Designing a nanobody against a MerR family regulator

How can one binder suit a surface where charged and oily side chains lie side by side? This mostly helical site, on a MerR family transcriptional regulator from Chloroflexota, mixes acids and bases with leucine, valine, methionine and tyrosine. Covering nonpolar atoms is generally favorable, while burying a charge without a partner is costly.

Target sequence: MYLTMQEVAELTGISAYTIRFYEKSGILPRIERSESGIRRFSEADVACLRYIADFKKTGMALEDIAPLIAEISRYGCILNKYEQGEATEQSVIKRYQLLREQQQRLLEQRENLDRMLAEVGRKLERYERHFAAQSALAASGASAKESIER

Starting nanobody: QVQLVESGGGLVQPGGSLRLSCAASGSNFRYSDMGWYRQAPGKQRELVAHITDQGGTIYADSVKGRFTISRDNAKNTVYLQMNSLKPEDTAVYYCNETSYGGGYLFGSADGAGGSWGQGTQVTVSS

Co-folded model of the target and the binder:
Amino acid sequence: MYLTMQEVAELTGISAYTIRFYEKSGILPRIERSESGIRRFSEADVACLRYIADFKKTGMALEDIAPLIAEISRYGCILNKYEQGEATEQSVIKRYQLLREQQQRLLEQRENLDRMLAEVGRKLERYERHFAAQSALAASGASAKESIER
Amino acid sequence: QVQLVESGGGLVQPGGSLRLSCAASGSNFRYSDMGWYRQAPGKQRELVAHITDQGGTIYADSVKGRFTISRDNAKNTVYLQMNSLKPEDTAVYYCNETSYGGGYLFGSADGAGGSWGQGTQVTVSS
């Protein structure tokens, strides 16, 4: 199944301008074209675009994303090539190791985010205790306005 | 293990509407792509609509403007609102769950990609 540029943009949320930039810069593999020169995006091309977008959300620079995309977007192909006698067991092992390293880096980012969420959560708890105290004071007839404004 | 349960099918007159639901359990639904496929007797299963975990959508040309796919991540449920139904829409409708990292956006017609529901029958008859 092949998709048009418009369909890919609607599906991924990535503008056509940005998709063309990724192709020209080499981060996205060259997209097949019809006999009339119109781009025909494969499912693998769309998966690659979605990987790029997701890695960008982690704050990673495009120059660091490109080598990861080259490995991730072809991981299924290396096993197919092995089965066809076109790749070595050593190259399969190397691809597996690269993917394990990527998994580890993502786990470390998750741990960092969890720490940040815990810190923000502690701060929110303090505010929630303050609001609960103000509601209790209002219910008992005490003025909550004095503690908020001044 | 992912389990997908479709509901909302039935018999409806041409021009009518139905809303299909697919409830997912045991899944990482929030990070999954969801889709609706249909299979008429003697035909191959075909894509109807697909929705990414980020809300991006694609539709088969035959249903554009009439059908709307949506998802509710809080309820782990995907929906297909089907309006202006035609006899040609008569089929068993299947829910599909998959990921974009496997290289199979739409689940192949041969069922190689993702998880599938049992199906719900939609019949449009005058």
């Amino acid at each position: 199944m092949y998709l048009t540029m418009q369909e890919v943009a609607e599906l991924t949320g990535i503008s056509a301008y940005t998709i063309r930039f990724y192709e020209k810069s080499g981060i996205l593999p060259r997209i097949e074209r019809s006999e009339s020169g119109i781009r025909r995006f494969s499912e693998a091309d769309v998966a690659c675009l979605r990987y790029i977008a997701d890695f960008k959300k982690t704050g990673m620079a495009l120059e660091d994303i490109a080598p990861l995309i080259a490995e991730i977007s072809r991981y299924g192909c290396i096993l197919n090539k092995y089965e066809q006698g076109e790749a070595t067991e050593q190259s399969v092992i190397k691809r597996y190791q690269l993917l394990r390293e990527q998994q580890q880096r993502l786990l470390e980012q998750r741990e960092n985010l969890d720490r940040m969420l815990a810190e923000v959560g502690r701060k929110l708890e303090r505010y929630e205790r303050h609001f609960a105290a103000q509601s209790a004071l209002a219910a008992s007839g005490a003025s909550a306005k004095e503690s908020i404004e001044r | 293990q992912v389990q997908l349960v479709e509901s909302g099918g039935g018999l409806v007159q041409p021009g009518g509407s139905l809303r299909l639901s697919c409830a997912a359990s045991g899944s990482n639904f929030r990070y999954s792509d969801m889709g609706w496929y249909r299979q008429a007797p003697g035909k191959q299963r075909e894509l109807v609509a697909h929705i990414t975990d980020q809300g991006g959508t694609i539709y088969a040309d035959s249903v554009k403007g009439r059908f709307t796919i949506s998802r509710d991540n809080a309820k782990n449920t995907v929906y297909l609102q089907m309006n202006s139904l035609k006899p040609e829409d008569t089929a068993v409708y299947y829910c599909n769950e998959t990921s974009y990292g496997g290289g199979y956006l739409f689940g192949s017609a041969d069922g190689a990609g993702g998880s599938w529901g049992q199906g719900t029958q939609v019949t449009v008859s005058s």

All structures and binding effects here come from a predictive model, not from laboratory tests. Numbering is sequential along each chain, rather than by an antibody scheme. Swaps are always in the binder, and the residues they contact are the target's. Each round modifies the running best, initially the starting nanobody, and is compared with it.

Q: Round 1 makes I58V in CDR2, with Y100L and L105F in CDR3. I58 rests on target L3, E7 and L11. Y100 lies against R50 and Y51 and hydrogen bonds to D54. L105 touches V46 and E43, bonding to the latter through the backbone. How does affinity change?

A: It is predicted to fall sharply, and no reliable binding arrangement emerges. Shrinking two contact residues may leave gaps, but the three swaps cannot be separated here.

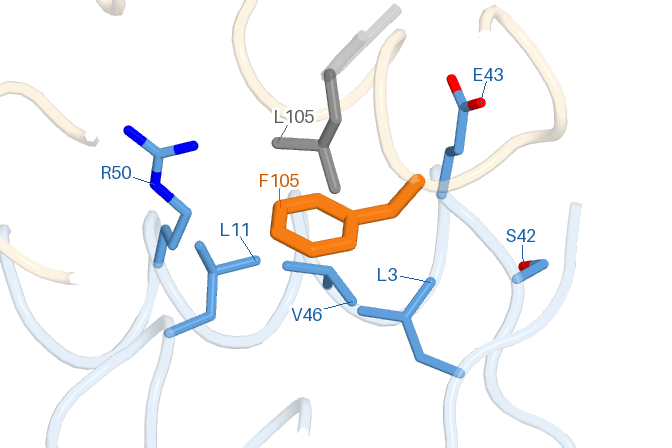
L105F on the earlier pose near target E43, V46 and R50, with the old side chain gray, the new one orange and target residues blue. Only one of the repeated predictions is pictured each time, with dashes for its possible hydrogen bonds; the text follows the consensus of the predictions, so the two can differ.

Q: Round 2 tries L105F alone, replacing the leucine beside target E43 and V46. Is this a stronger or weaker candidate?

A: Neither; it is predicted to be about equivalent and is not kept. F105 meets L11 and V46, while the E43 contacts go, as does binder Q54's hydrogen bond to K57. Round 1's decline therefore seems to require at least one of its other swaps.

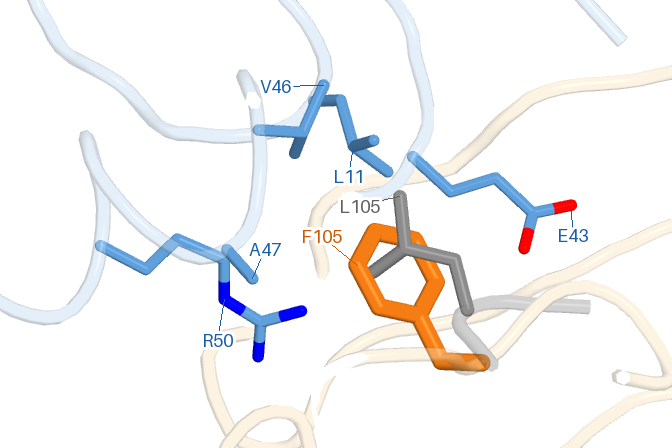
L105F near target L11, E43 and V46.

Q: Round 3 makes G101M in CDR3, where glycine only grazes target Y51. Better, worse or tie?

A: Better, by prediction, and it becomes the running best. M101 lies against Y51 and forms a backbone hydrogen bond with it. Binder Y100 gains contact with A47, although Q54 loses its bond to K57. Methionine's flexible, nonpolar chain probably covers aromatic surface that glycine leaves bare.

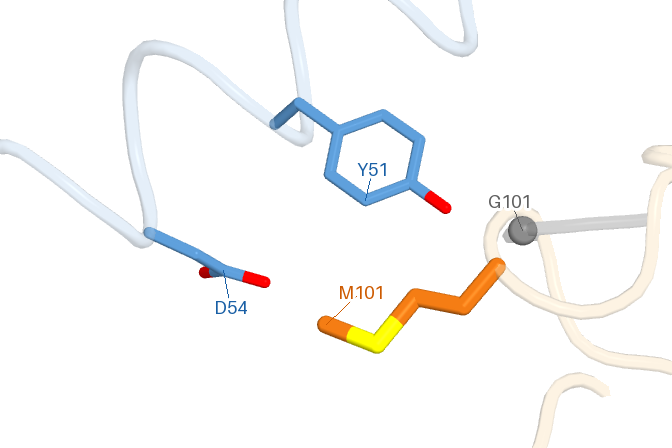
G101M near target Y51 and D54.

Q: Round 4 pairs I58L with L105Y. I58 touches target L3, E7 and L11, and L105 now touches E43, V46 and R50. What happens to affinity?

A: It probably rises, and both swaps carry forward. L58 keeps L3 and E7. Y105 keeps E43 and V46 and hydrogen bonds to R50, while binder framework residue K64 regains a salt bridge with E7. Tyrosine's polar tip may suit this mixed surface, but neither swap is isolated.

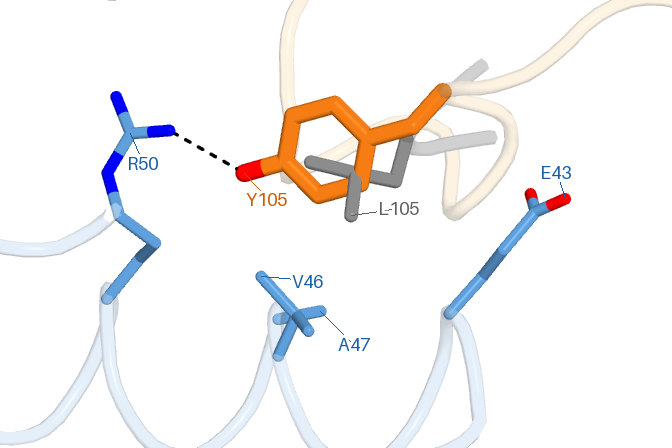
L105Y near target E43, V46 and R50.

Q: Round 5 combines D33S in CDR1, Q54N in CDR2 and Y105F. D33 forms a salt bridge with target R50, Q54 brushes K57, and Y105 touches E43 and V46 and bonds to R50. Stronger or weaker?

A: Much weaker, the model suggests, with no dependable pose. Removing both a carboxylate and a hydroxyl may leave R50 short of partners, though Q54N could also contribute.

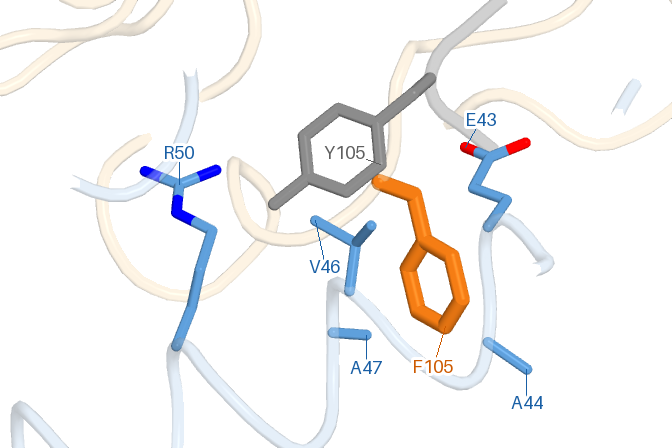
Y105F near target E43, V46 and R50.

Q: Round 6 makes G107S at a CDR3 position with no consistent target contact. Better, worse or tie?

A: A predicted tie, so it is set aside. S107 touches M1 and E43, with both backbone and side-chain hydrogen bonds to E43. These may merely repay the cost of stripping water from polar groups.

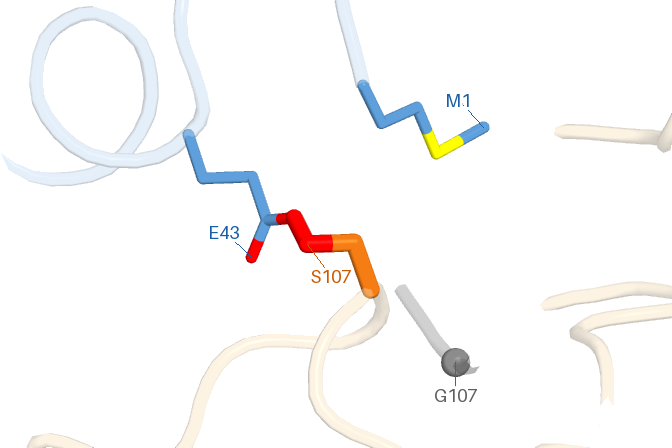
G107S near target M1 and E43.

Q: Round 7 makes T52V and L58D in CDR2, plus F106S in CDR3. T52 sits against target L11 and R50, L58 against L3 and E7, and F106 against M1, L3, L11 and E43. How does affinity respond?

A: It is expected to drop steeply, and the model cannot place the binder confidently. Serine gives up a broad nonpolar contact, and aspartate brings like charge toward E7. Either could matter, as could T52V.

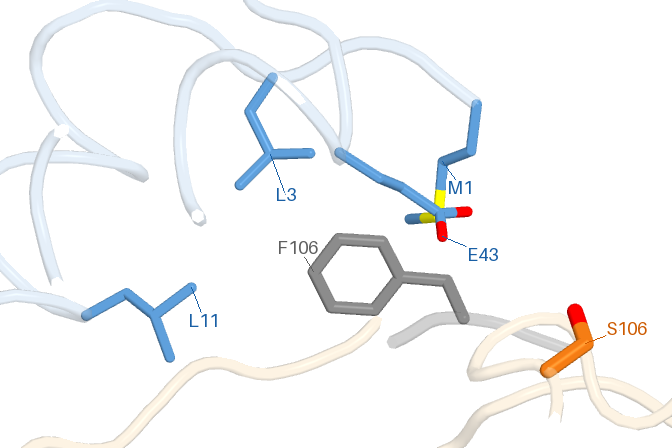
F106S on the earlier pose near target M1, L3, L11 and E43.

Q: Round 8 combines Q54E, Y100W and Y105L. Q54 skims target K57. Y100 touches A47, R50 and Y51 and bonds to D54, while Y105 touches E43 and V46 and bonds to R50. Stronger or weaker?

A: Far weaker, it seems, with no trustworthy pose. Two hydrogen-bonding hydroxyls disappear and an acid joins a partly acidic interface, but the cause remains unresolved.

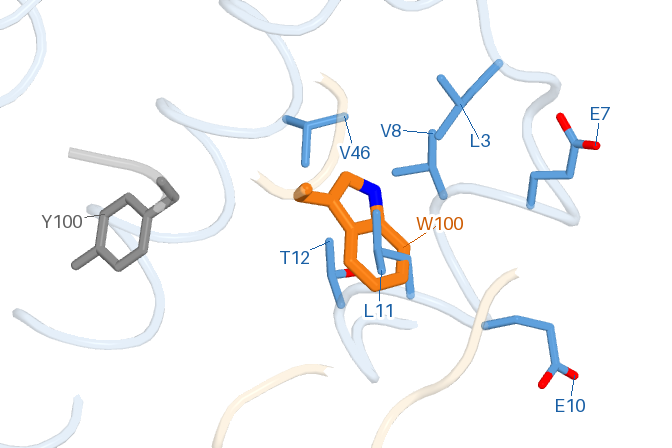
Y100W on the earlier pose, with target L3, E7, L11 and V46 drawn.

Q: Round 9 makes D53Y in CDR2, Y105T and G107S. D53 has a salt bridge with target R50, Y105 touches E43 and V46 and bonds to R50, and G107 has no regular partner. Better, worse or tie?

A: Better in the prediction, and all three enter the running best. Y53 hydrogen bonds to target D54, while T105 only grazes E43. S107 touches M1 and bonds to E43 through backbone and side chain, and binder F106 adds a backbone bond to E43. A smaller residue at 105 may let the loop settle there. G107S alone tied earlier, so the gain probably involves the other swaps.

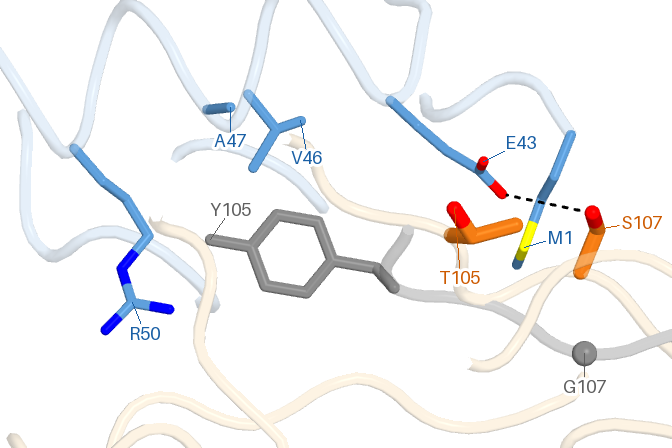
Y105T and G107S near target M1, E43, V46 and R50.

Q: Round 10 makes T57A in CDR2, where threonine lightly touches target E10 and L11. How does affinity change?

A: It probably falls, and T57 stays. Alanine makes the same faint contacts, so they do not explain the result. Threonine's branched side chain may help support the local backbone shape.

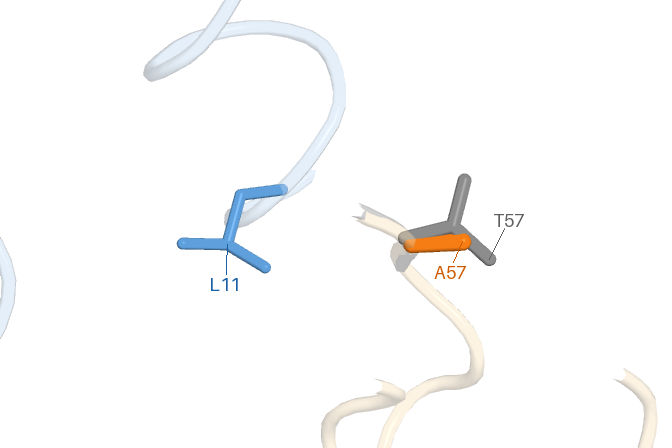
T57A near target L11.

Q: Round 11 pairs Y100W with Y104F in CDR3. Y100 touches target A47, R50 and Y51 and bonds to D54; Y104 has no lasting contact. Stronger or weaker?

A: Much weaker, as modelled. W100 lies against R50, Y51 and D54 but loses the hydrogen bond and the A47 contact. F104 brushes E43 and R50, and binder T105 gains a bond to E43. The larger ring at 100 may fit poorly, although Y104F could share responsibility.

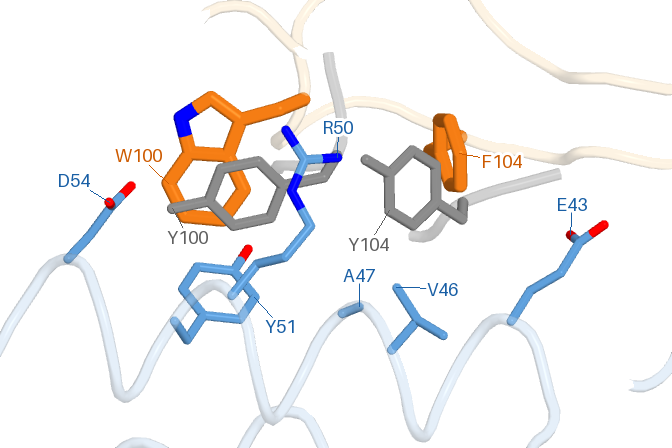
Y100W and Y104F near target E43, R50, Y51 and D54.

Q: Round 12 makes Y104D, replacing that same tyrosine with no steady target partner. Better, worse or tie?

A: Worse, by prediction. D104 also lacks a steady partner, while binder Y100 gains a bond to R50's backbone and M101 reaches D54. These contacts do not explain the decline; altered loop shape or added negative charge might.

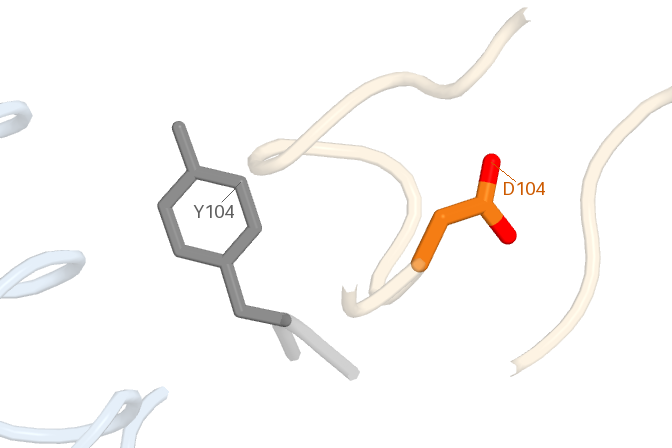
Y104D with the old binder laid onto the new pose and no target residue close enough to draw.

Q: Round 13 makes T52D and Y59H in CDR2, and G102R in CDR3. T52 meets target L11 and R50, Y59 has no consistent contact, and G102 grazes Y51. What happens to affinity?

A: A large fall is predicted, with no convincing pose. Aspartate may be costly to bury beside L11, or arginine may crowd the loop. No single swap can be blamed.

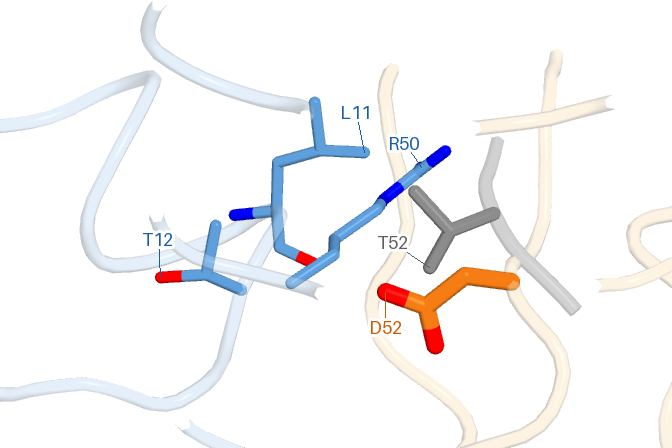
T52D near target L11, T12 and R50.

Q: Round 14 makes F106D. F106 covers target M1, L3, L11 and E43, with a backbone bond to E43. Stronger or weaker?

A: Far weaker, the model suggests, and the binder's placement becomes uncertain. Aspartate probably cannot cover the oily patch and may repel E43. Loss of nonpolar bulk would also fit round 7, which included F106S.

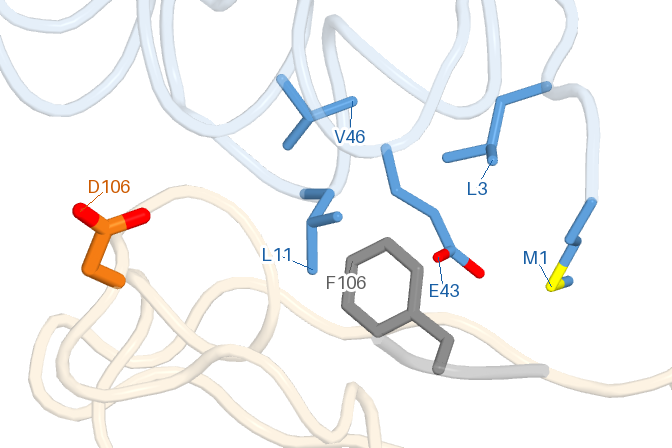
F106D on the earlier pose near target M1, L3, L11 and E43.

Q: Round 15 combines G56A and T57I in CDR2 with Y100H. G56 and T57 skim target E10 and L11, while Y100 touches A47, R50 and Y51 and bonds to D54. Better, worse or tie?

A: Much worse in the prediction, with no settled pose. Histidine may be too short to reach D54, or added bulk may disturb CDR2; the effects are entangled.

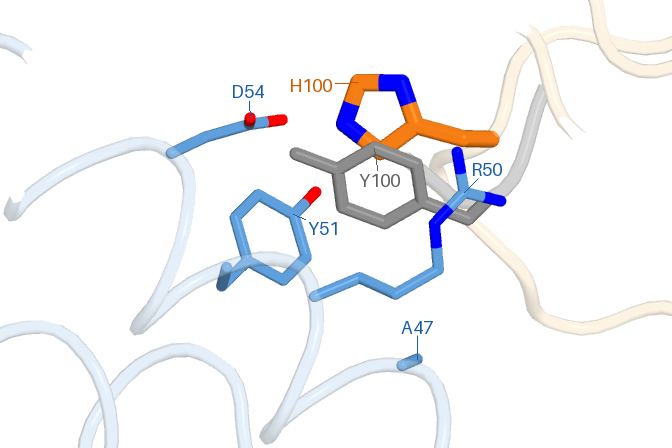
Y100H on the earlier pose near target A47, R50, Y51 and D54.

Q: Round 16 makes Y100L alone, replacing the tyrosine that rests on target A47, R50 and Y51 and bonds to D54. How does affinity change?

A: It probably falls greatly, and no credible pose results. Leucine offers neither a flat ring nor a hydroxyl. A need for tyrosine's particular shape and bonding reach would fit every replacement tried here.

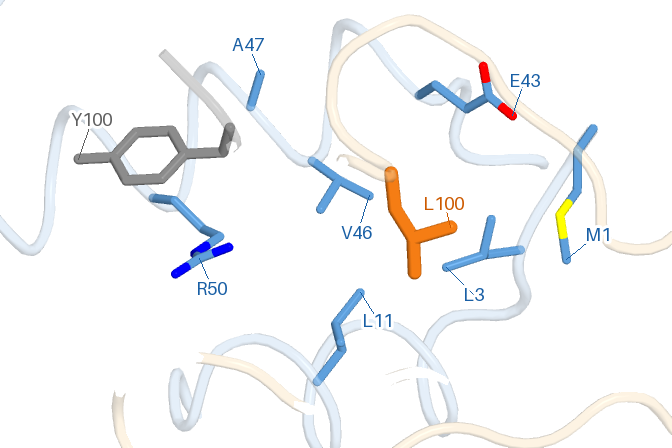
Y100L on the earlier pose, with target L11, E43, V46, A47 and R50 drawn.

The overall best comes from round 9 and carries D53Y, I58L, G101M, L105T and G107S relative to the start. It is predicted to bind far better than the starting nanobody, with moderate confidence in the modelled interface.

Final nanobody: QVQLVESGGGLVQPGGSLRLSCAASGSNFRYSDMGWYRQAPGKQRELVAHITYQGGTLYADSVKGRFTISRDNAKNTVYLQMNSLKPEDTAVYYCNETSYMGGYTFSSADGAGGSWGQGTQVTVSS

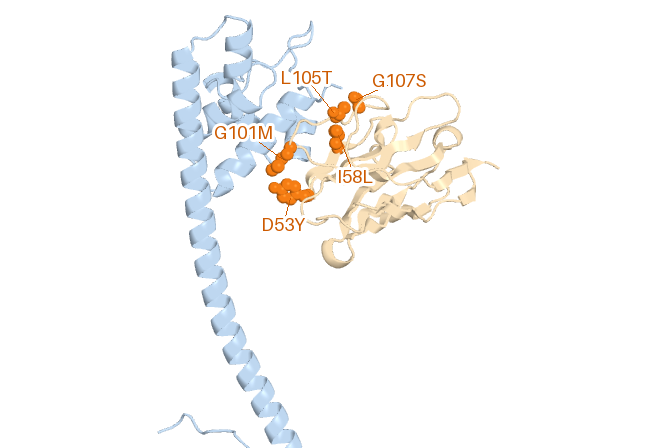
The final complex, with the target pale blue, the binder pale orange and changed side chains as orange spheres.

What does this target want? Most clearly, the predictions favor two binder aromatics: Y100, lying against target R50 and Y51 while bonding to D54, and F106, covering M1, L3 and L11. They also favor methionine at binder 101 against target Y51, and keeping binder T57 and Y104 despite their sparse contacts.

With less direct evidence, the favored design places nonpolar L58 by target L3 and small T52 by L11 and R50. It pairs target charges with polar partners: binder D33 with R50, K64 with E7, Y53 with D54, and S107 with E43. Binder position 105 appears tolerant, depending on its neighbors. The predictions argue against replacing Y100, putting an acid at binder 104 or 106, and assuming that extra hydrogen bonds alone improve a design.